# Reading a nanobody interface on a DUF3788 protein

The starting design is a nanobody (VHH) that sits against a helix and neighbouring strands of its target, a DUF3788 domain-containing protein from Bacillota.

Target sequence: MQEVFPTNQELNEMLGTEKYNVWVGICNLVENLYEMDILRKNTSWNNWKYEHKYRRGGKTLCTLYAKDNCFCIQIIFGKDERAKFENEQHTYSDEIQSIYNNSTTYHDGKWMYFEPVNSLLEDIQKLLHIKRLPNKK

Starting design: QVQLQESGGGLVQAGGSLRLSCAGSGRTSDIFYMAWFRQAPGKEREFVSSIFWTSGITVYRDSVKGRFTIARDNAANAVYLQMNSLKPEDTAVYYCAAKSLTYGGFYWGQGTQVTVSS

The predicted pose of the binder on its target:
């Protein structure tokens, strides 16, 4: 239980190289565009093992959750962010549109919660842009 | 290439249950996302439920939440849709769909008819 967040090598072994490359692609995308704090911890939430959160100024940009052989991303949209997404919804892939239109709005917002693959990286960048304008030079 | 074949459709009375199956064949190792859609005559095709292959993350259309359950069998490359408490408005042709890591569109099955009588 006292395990710290895995090293890059351990994460690569846990996810497999293909999924690890997608994880790295998302991390590079966020870290190249945004100045965010990175909060890492163990978790038992929803059968995930590890949490990697990008957060700044009391606001979460996105969270990655990892376990053996897979990971997911969670991006949570408040009311204004939902309006922005709906205005540009037609530009997203079909699965992102389906997730948005059928996701539950919880007390903390609507969860964009899904398993990333390379073909969704452009959609992910657009989803993050709804949350926060890039602030890195 | 991926080929999808639905089965399990039929006629059932309101309140009844059906279990749809979708079997995949061909190059199925690349599939990351599977979904059920349905289309009633004269209506647009609509999303019913989906599942991400490895994580098991599911999404359901609001009108079927609590009544329908999507599940996968990784060993059989199959997806099931358990439909309980069926209503006449669930009557439609049900289509299985899949996305692969390498193809940008959906692979589609041919559909299976579900008819719910009142």

All structures and outcomes here come from computation, not from measurement. Numbering runs sequentially along each chain rather than by an antibody scheme.

The binder's CDR2 loop covers the strands: Phe52 and Ile57 rest around target Phe114, while Ser55 hydrogen-bonds to nearby target Glu115. Along the helix, binder Lys99 forms a salt bridge with target Glu95, and the binder's framework reaches target Asn102. Binder Phe32 and Leu101 both touch target Val117.

Each step makes replacements in the baseline, the best binder design so far.

## Step 1: F32M, Y33R, K99L

Would I regret ordering these replacements?

Prediction: Probably; binding gets much worse. In the baseline, binder Tyr33 and Lys99 meet target Glu95, and binder Phe32 meets target Val117. The variant has no reliable pose. Leucine cannot keep the salt bridge, which may contribute.

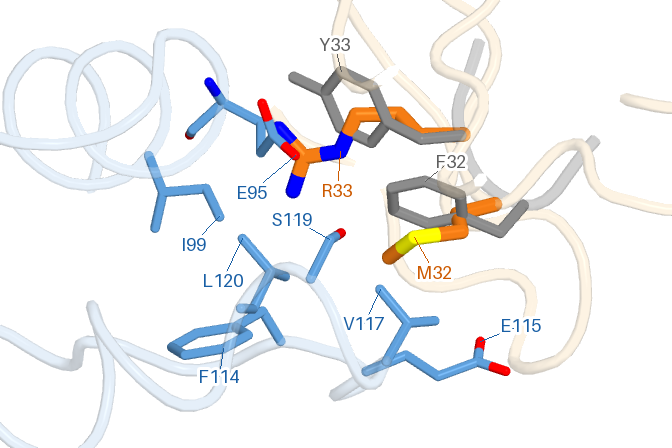
Y33R and F32M overlaid on the baseline pose near target Glu95 and Val117, with old side chains gray, new ones orange and target residues blue. Only one of the repeated predictions is pictured each time, with dashes for its possible hydrogen bonds; the text follows the consensus of the predictions, so the two can differ.

## Step 2: I57N, L101V

Is binding better after this pair, or not?

Prediction: It is far worse. Binder Ile57 lies against target Cys72, Tyr113 and Phe114, a largely nonpolar patch that may suit asparagine poorly. Valine also shortens the reach toward target Val117. The new contacts are uncertain.

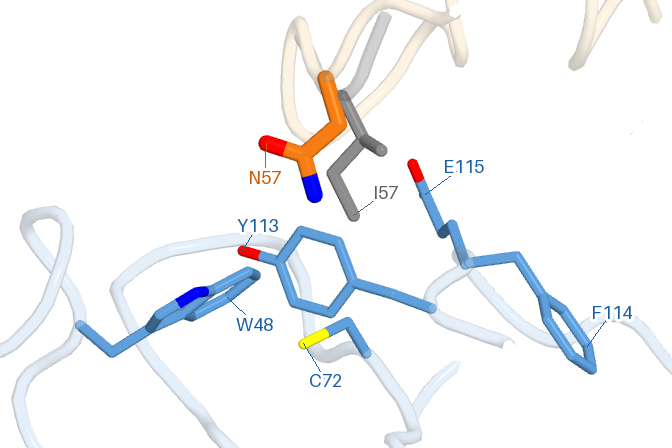
I57N on the baseline pose, near target Cys72, Tyr113 and Phe114.

## Step 3: L101Y, F106H

Is this variant a stronger binder than the baseline, or a weaker one?

Prediction: A much weaker one. Binder Leu101 and Phe106 touch target Val117 and Asp94, respectively. Both replacements add polarity, but without a dependable pose the cause stays open.

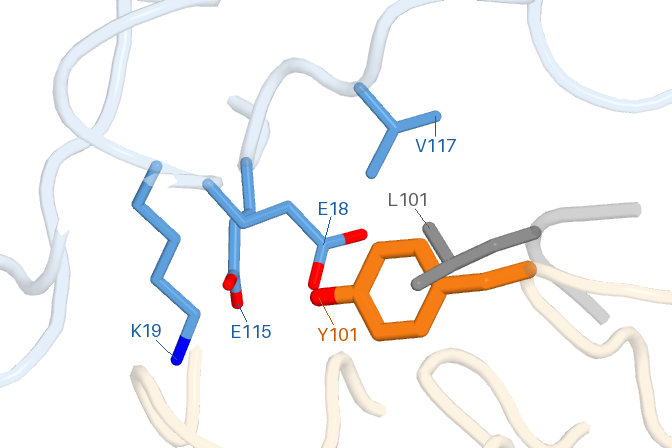
L101Y near target Glu18, Lys19 and Val117.

## Step 4: V59T, L101S

Are these replacements worth making?

Prediction: Probably not; binding falls sharply. Hydroxyl-bearing side chains replace hydrocarbon ones against target Asn102 and Val117. Poorer packing is plausible, though the variant cannot be placed reliably.

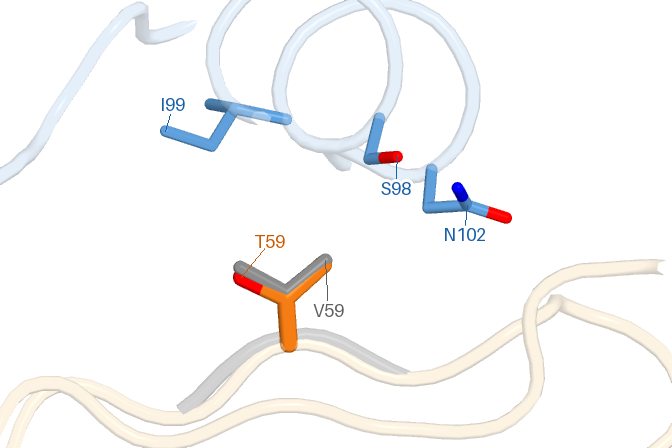
V59T on the baseline pose, near target Ile99 and Asn102.

## Step 5: F52S, S55E, V59F

Would I be sorry to have ordered this trio?

Prediction: Probably; binding gets far worse, and no clear pose emerges. F52S removes a ring from target Ile99, Phe114 and Glu115, while S55E may repel that same glutamate. Any effect of V59F beside target Asn102 is masked.

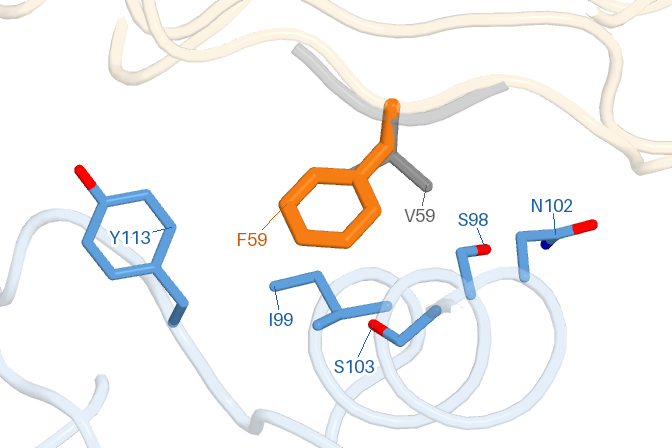
V59F on the baseline pose, near target Asn102 and Tyr113.

## Step 6: T54G, V59Y

Does this pair improve binding, or not?

Prediction: It does, and the variant becomes the baseline. Binder Val59 touches only target Asn102. Tyrosine also reaches target Ile99 and Ser103 and hydrogen-bonds to the backbone of target Tyr113, apparently bridging helix and strand.

T54G gives up a hydrogen bond to target Lys19 and packing on target Asn69 and Cys70, but the flexible glycine's backbone bonds to target Glu115. Either replacement, or both, could supply the gain.

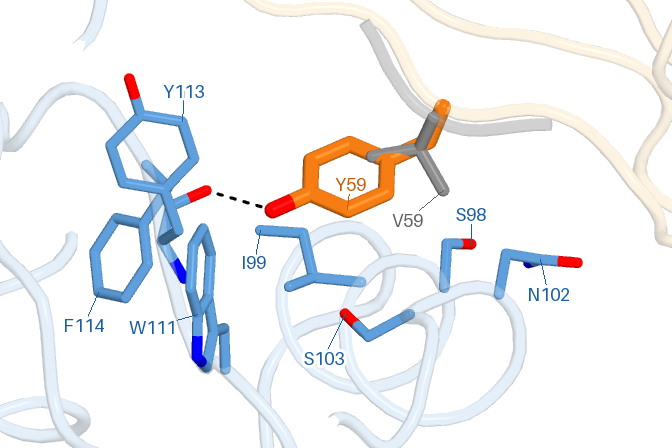
V59Y among target Ile99, Asn102, Ser103 and Tyr113.

## Step 7: Y59V, L101S

Which describes this binder better, stronger or weaker?

Prediction: Weaker, by a wide margin. Binder Val59 still touches target Ile99 and Asn102 but loses target Ser103 and the bond to target Tyr113. Binder Ser101 makes no lasting contact, leaving target Val117. Both losses may matter.

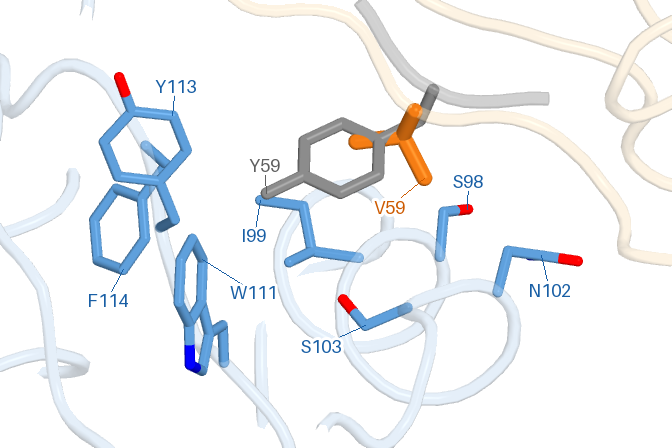
Y59V beside target Ile99, Asn102 and Tyr113.

## Step 8: Y33F, S55D

Is this pair worth a try?

Prediction: Probably not; binding drops steeply, and the pose is uncertain. Binder Ser55 hydrogen-bonds to target Glu115, where aspartate would bring like charges together. Y33F also removes a hydroxyl from the ring touching target Glu95.

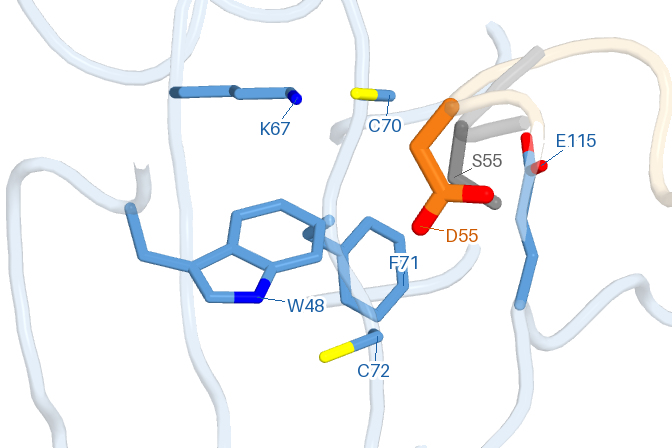
S55D on the baseline pose, near target Trp48 and Glu115.

## Step 9: F52Y, L101R

Binding-wise, would I regret this order?

Prediction: Probably; binding gets worse. Binder Tyr52 keeps target Phe114 and Glu115 but loses target Ile99. Binder Arg101 keeps target Val117 and adds target Glu18 and Lys19. Elsewhere, packing on target Glu95 and Ser98 disappears, suggesting that the new contacts cannot offset a looser fit along the helix.

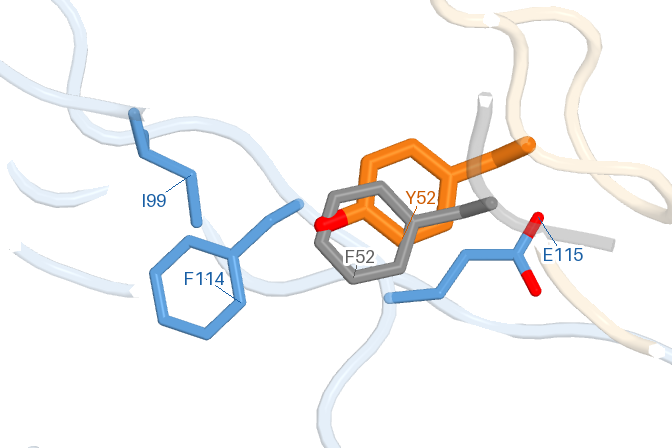
F52Y beside target Ile99, Phe114 and Glu115.

## Step 10: S55N, Y59S

Is binding any better with these replacements?

Prediction: No, it is much worse, with no trustworthy pose. Serine is probably too short to reproduce the bridge from binder Tyr59 to target Tyr113, and asparagine may crowd target Trp48 and Glu115.

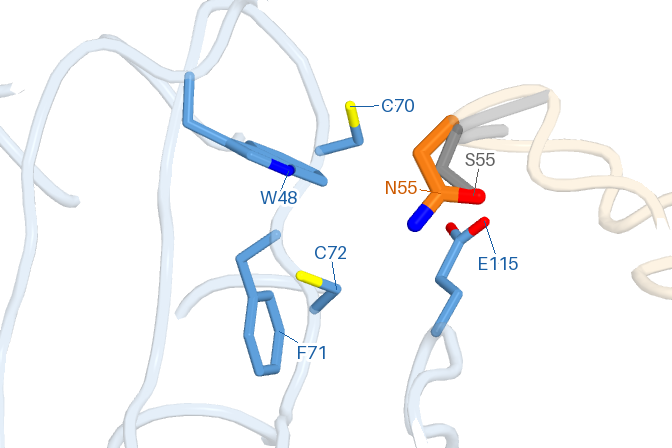
S55N on the baseline pose, near target Trp48 and Glu115.

## Step 11: G54Y, S55K

Does this pair make a stronger binder or a weaker one?

Prediction: A far weaker one. Binder Gly54 and Ser55 both hold target Glu115 through their backbones. Lysine complements its charge, but bulky side chains may prevent that close approach. No firm pose is available to check this.

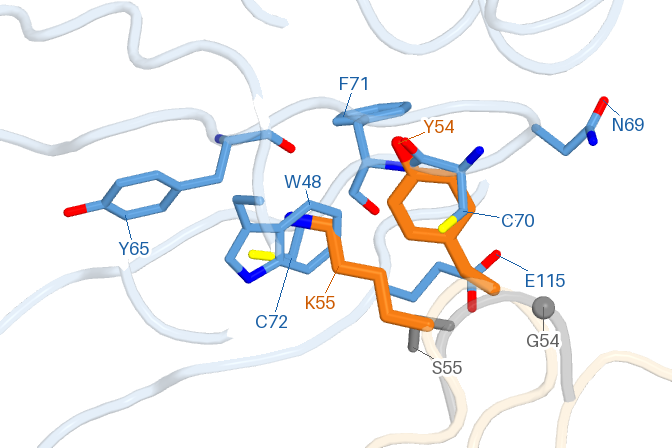
G54Y and S55K on the baseline pose, near target Trp48, Cys70 and Glu115.

## Step 12: Y33G, Y59T, L101E

Would these three replacements pay off?

Prediction: Probably not; a large fall in binding is expected. The binder loses rings that touch target Glu95 and Asn102, and gains a charge beside nonpolar target Val117. Any of these could explain its unresolved placement.

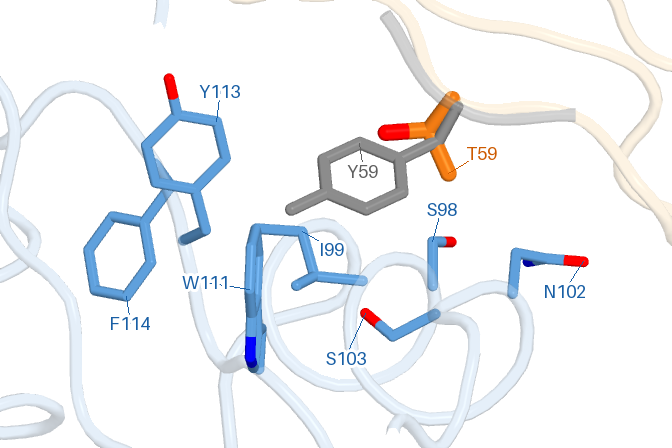
Y59T on the baseline pose, near target Asn102 and Tyr113.

## Step 13: F32Y, Y33L, L101P

Is this a variant I would regret ordering?

Prediction: No, binding improves, and it becomes the baseline. Binder Tyr32 keeps phenylalanine's contact with target Val117 and adds packing and a hydrogen bond to target Glu95, a natural partner for a hydroxyl. Binder Leu33 only grazes that glutamate, while Pro101 keeps target Val117 and may stiffen its own loop.

Some packing on target Ser98, Ile99 and Phe114 is lost. The new hydrogen bond may outweigh that, but no variant isolates it.

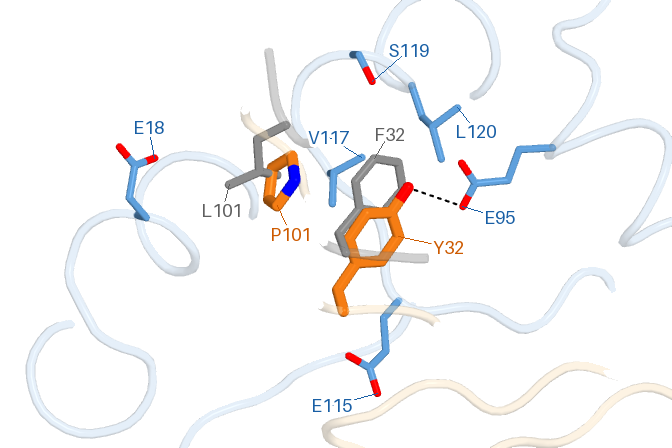
F32Y and L101P near target Glu95 and Val117.

## Step 14: L33M, S55T, Y59Q

Is binding better after this trio, or not?

Prediction: It is much worse. Binder Met33 still only brushes target Glu95, and Thr55 keeps serine's contacts while adding target Cys70. Binder Gln59 touches target Asn102 and bonds to the backbone of target Ser103, but loses target Ile99 and Tyr113. That lost bridge is a likely cause, even though binder Phe52 and Ile57 regain some packing.

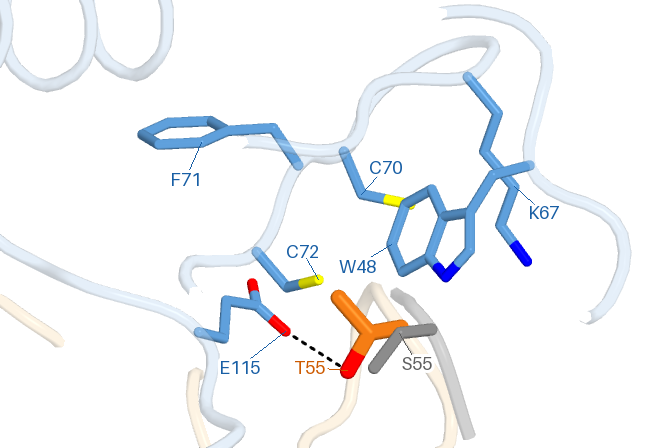
S55T beside target Trp48, Cys70 and Glu115.

## Step 15: S55R, I57T

Is this binder stronger or weaker than the baseline?

Prediction: Much weaker. Arginine may be too large for serine's place against target Trp48 and Glu115, and threonine offers less nonpolar surface to target Cys72 and Tyr113. The pose is too uncertain to confirm either idea.

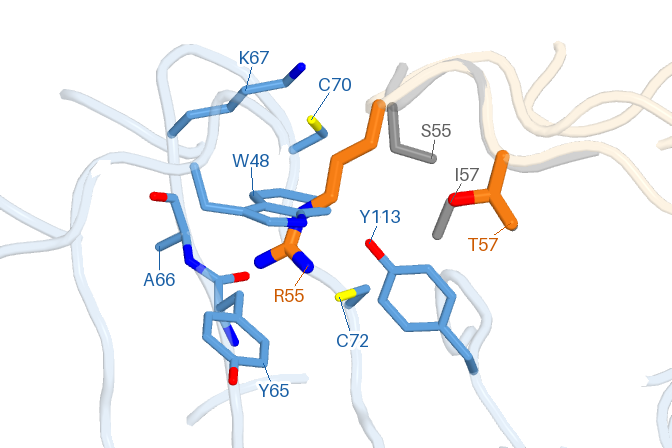
S55R and I57T on the baseline pose, near target Trp48, Cys72 and Tyr113.

## Step 16: F52L, I57L

Are these two leucines worth it?

Prediction: Probably not; binding falls a long way, with no settled pose. Binder Phe52 rests on target Phe114 and Glu115, and binder Ile57 on target Cys72 and Tyr113. Both positions stay hydrophobic, so shape probably matters at one or both.

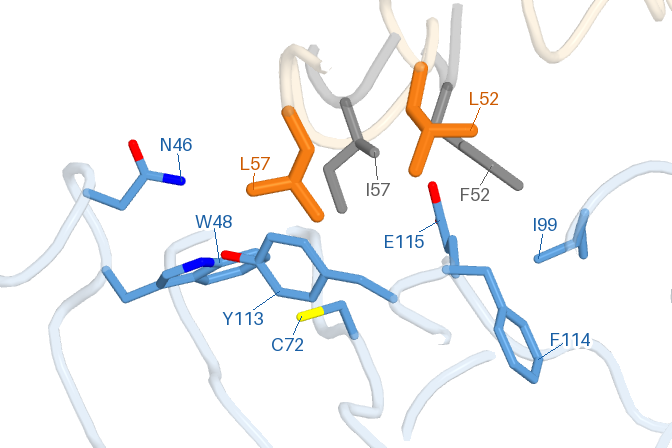
F52L and I57L on the baseline pose, near target Cys72, Tyr113 and Phe114.

## What this target wants

The best design comes from step 13 and carries F32Y, Y33L, T54G, V59Y and L101P. It is predicted to bind far better than the start, with a confidently modelled interface.

Final design: QVQLQESGGGLVQAGGSLRLSCAGSGRTSDIYLMAWFRQAPGKEREFVSSIFWGSGITYYRDSVKGRFTIARDNAANAVYLQMNSLKPEDTAVYYCAAKSPTYGGFYWGQGTQVTVSS

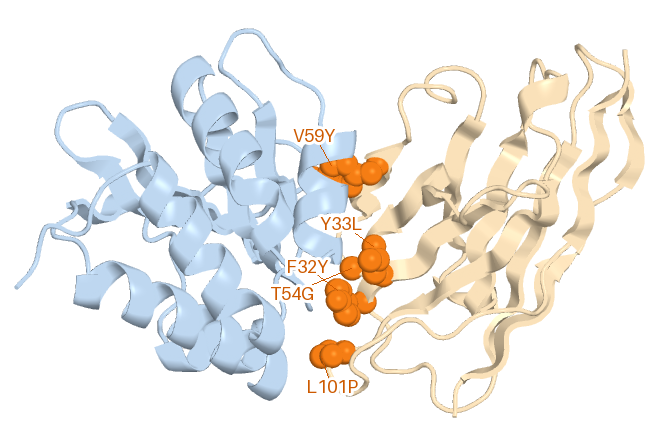
The final complex, with the target pale blue, the binder pale orange and side chains that differ from the start as orange spheres.

The predictions favor a closely fitted CDR2. Small binder residues, Gly54 and Ser55, hydrogen-bond to target Glu115. Binder Phe52 and Ile57 lay a flat ring and a branched hydrocarbon on the strands, and Tyr59 spans from the helix to the backbone of target Tyr113.

Target Glu95 suits a hydrogen-bond donor and a positive charge, supplied by binder Tyr32 and Lys99. Target Val117 suits nonpolar contact from binder Tyr32 and Pro101, while binder Phe47 rests on target Asn102.

The predictions argue against charge or bulk at binder position 55, polar side chains at 57, reshaping 52 and 57, and trading Tyr59 for something smaller. Because every step combines replacements, these preferences remain inferences.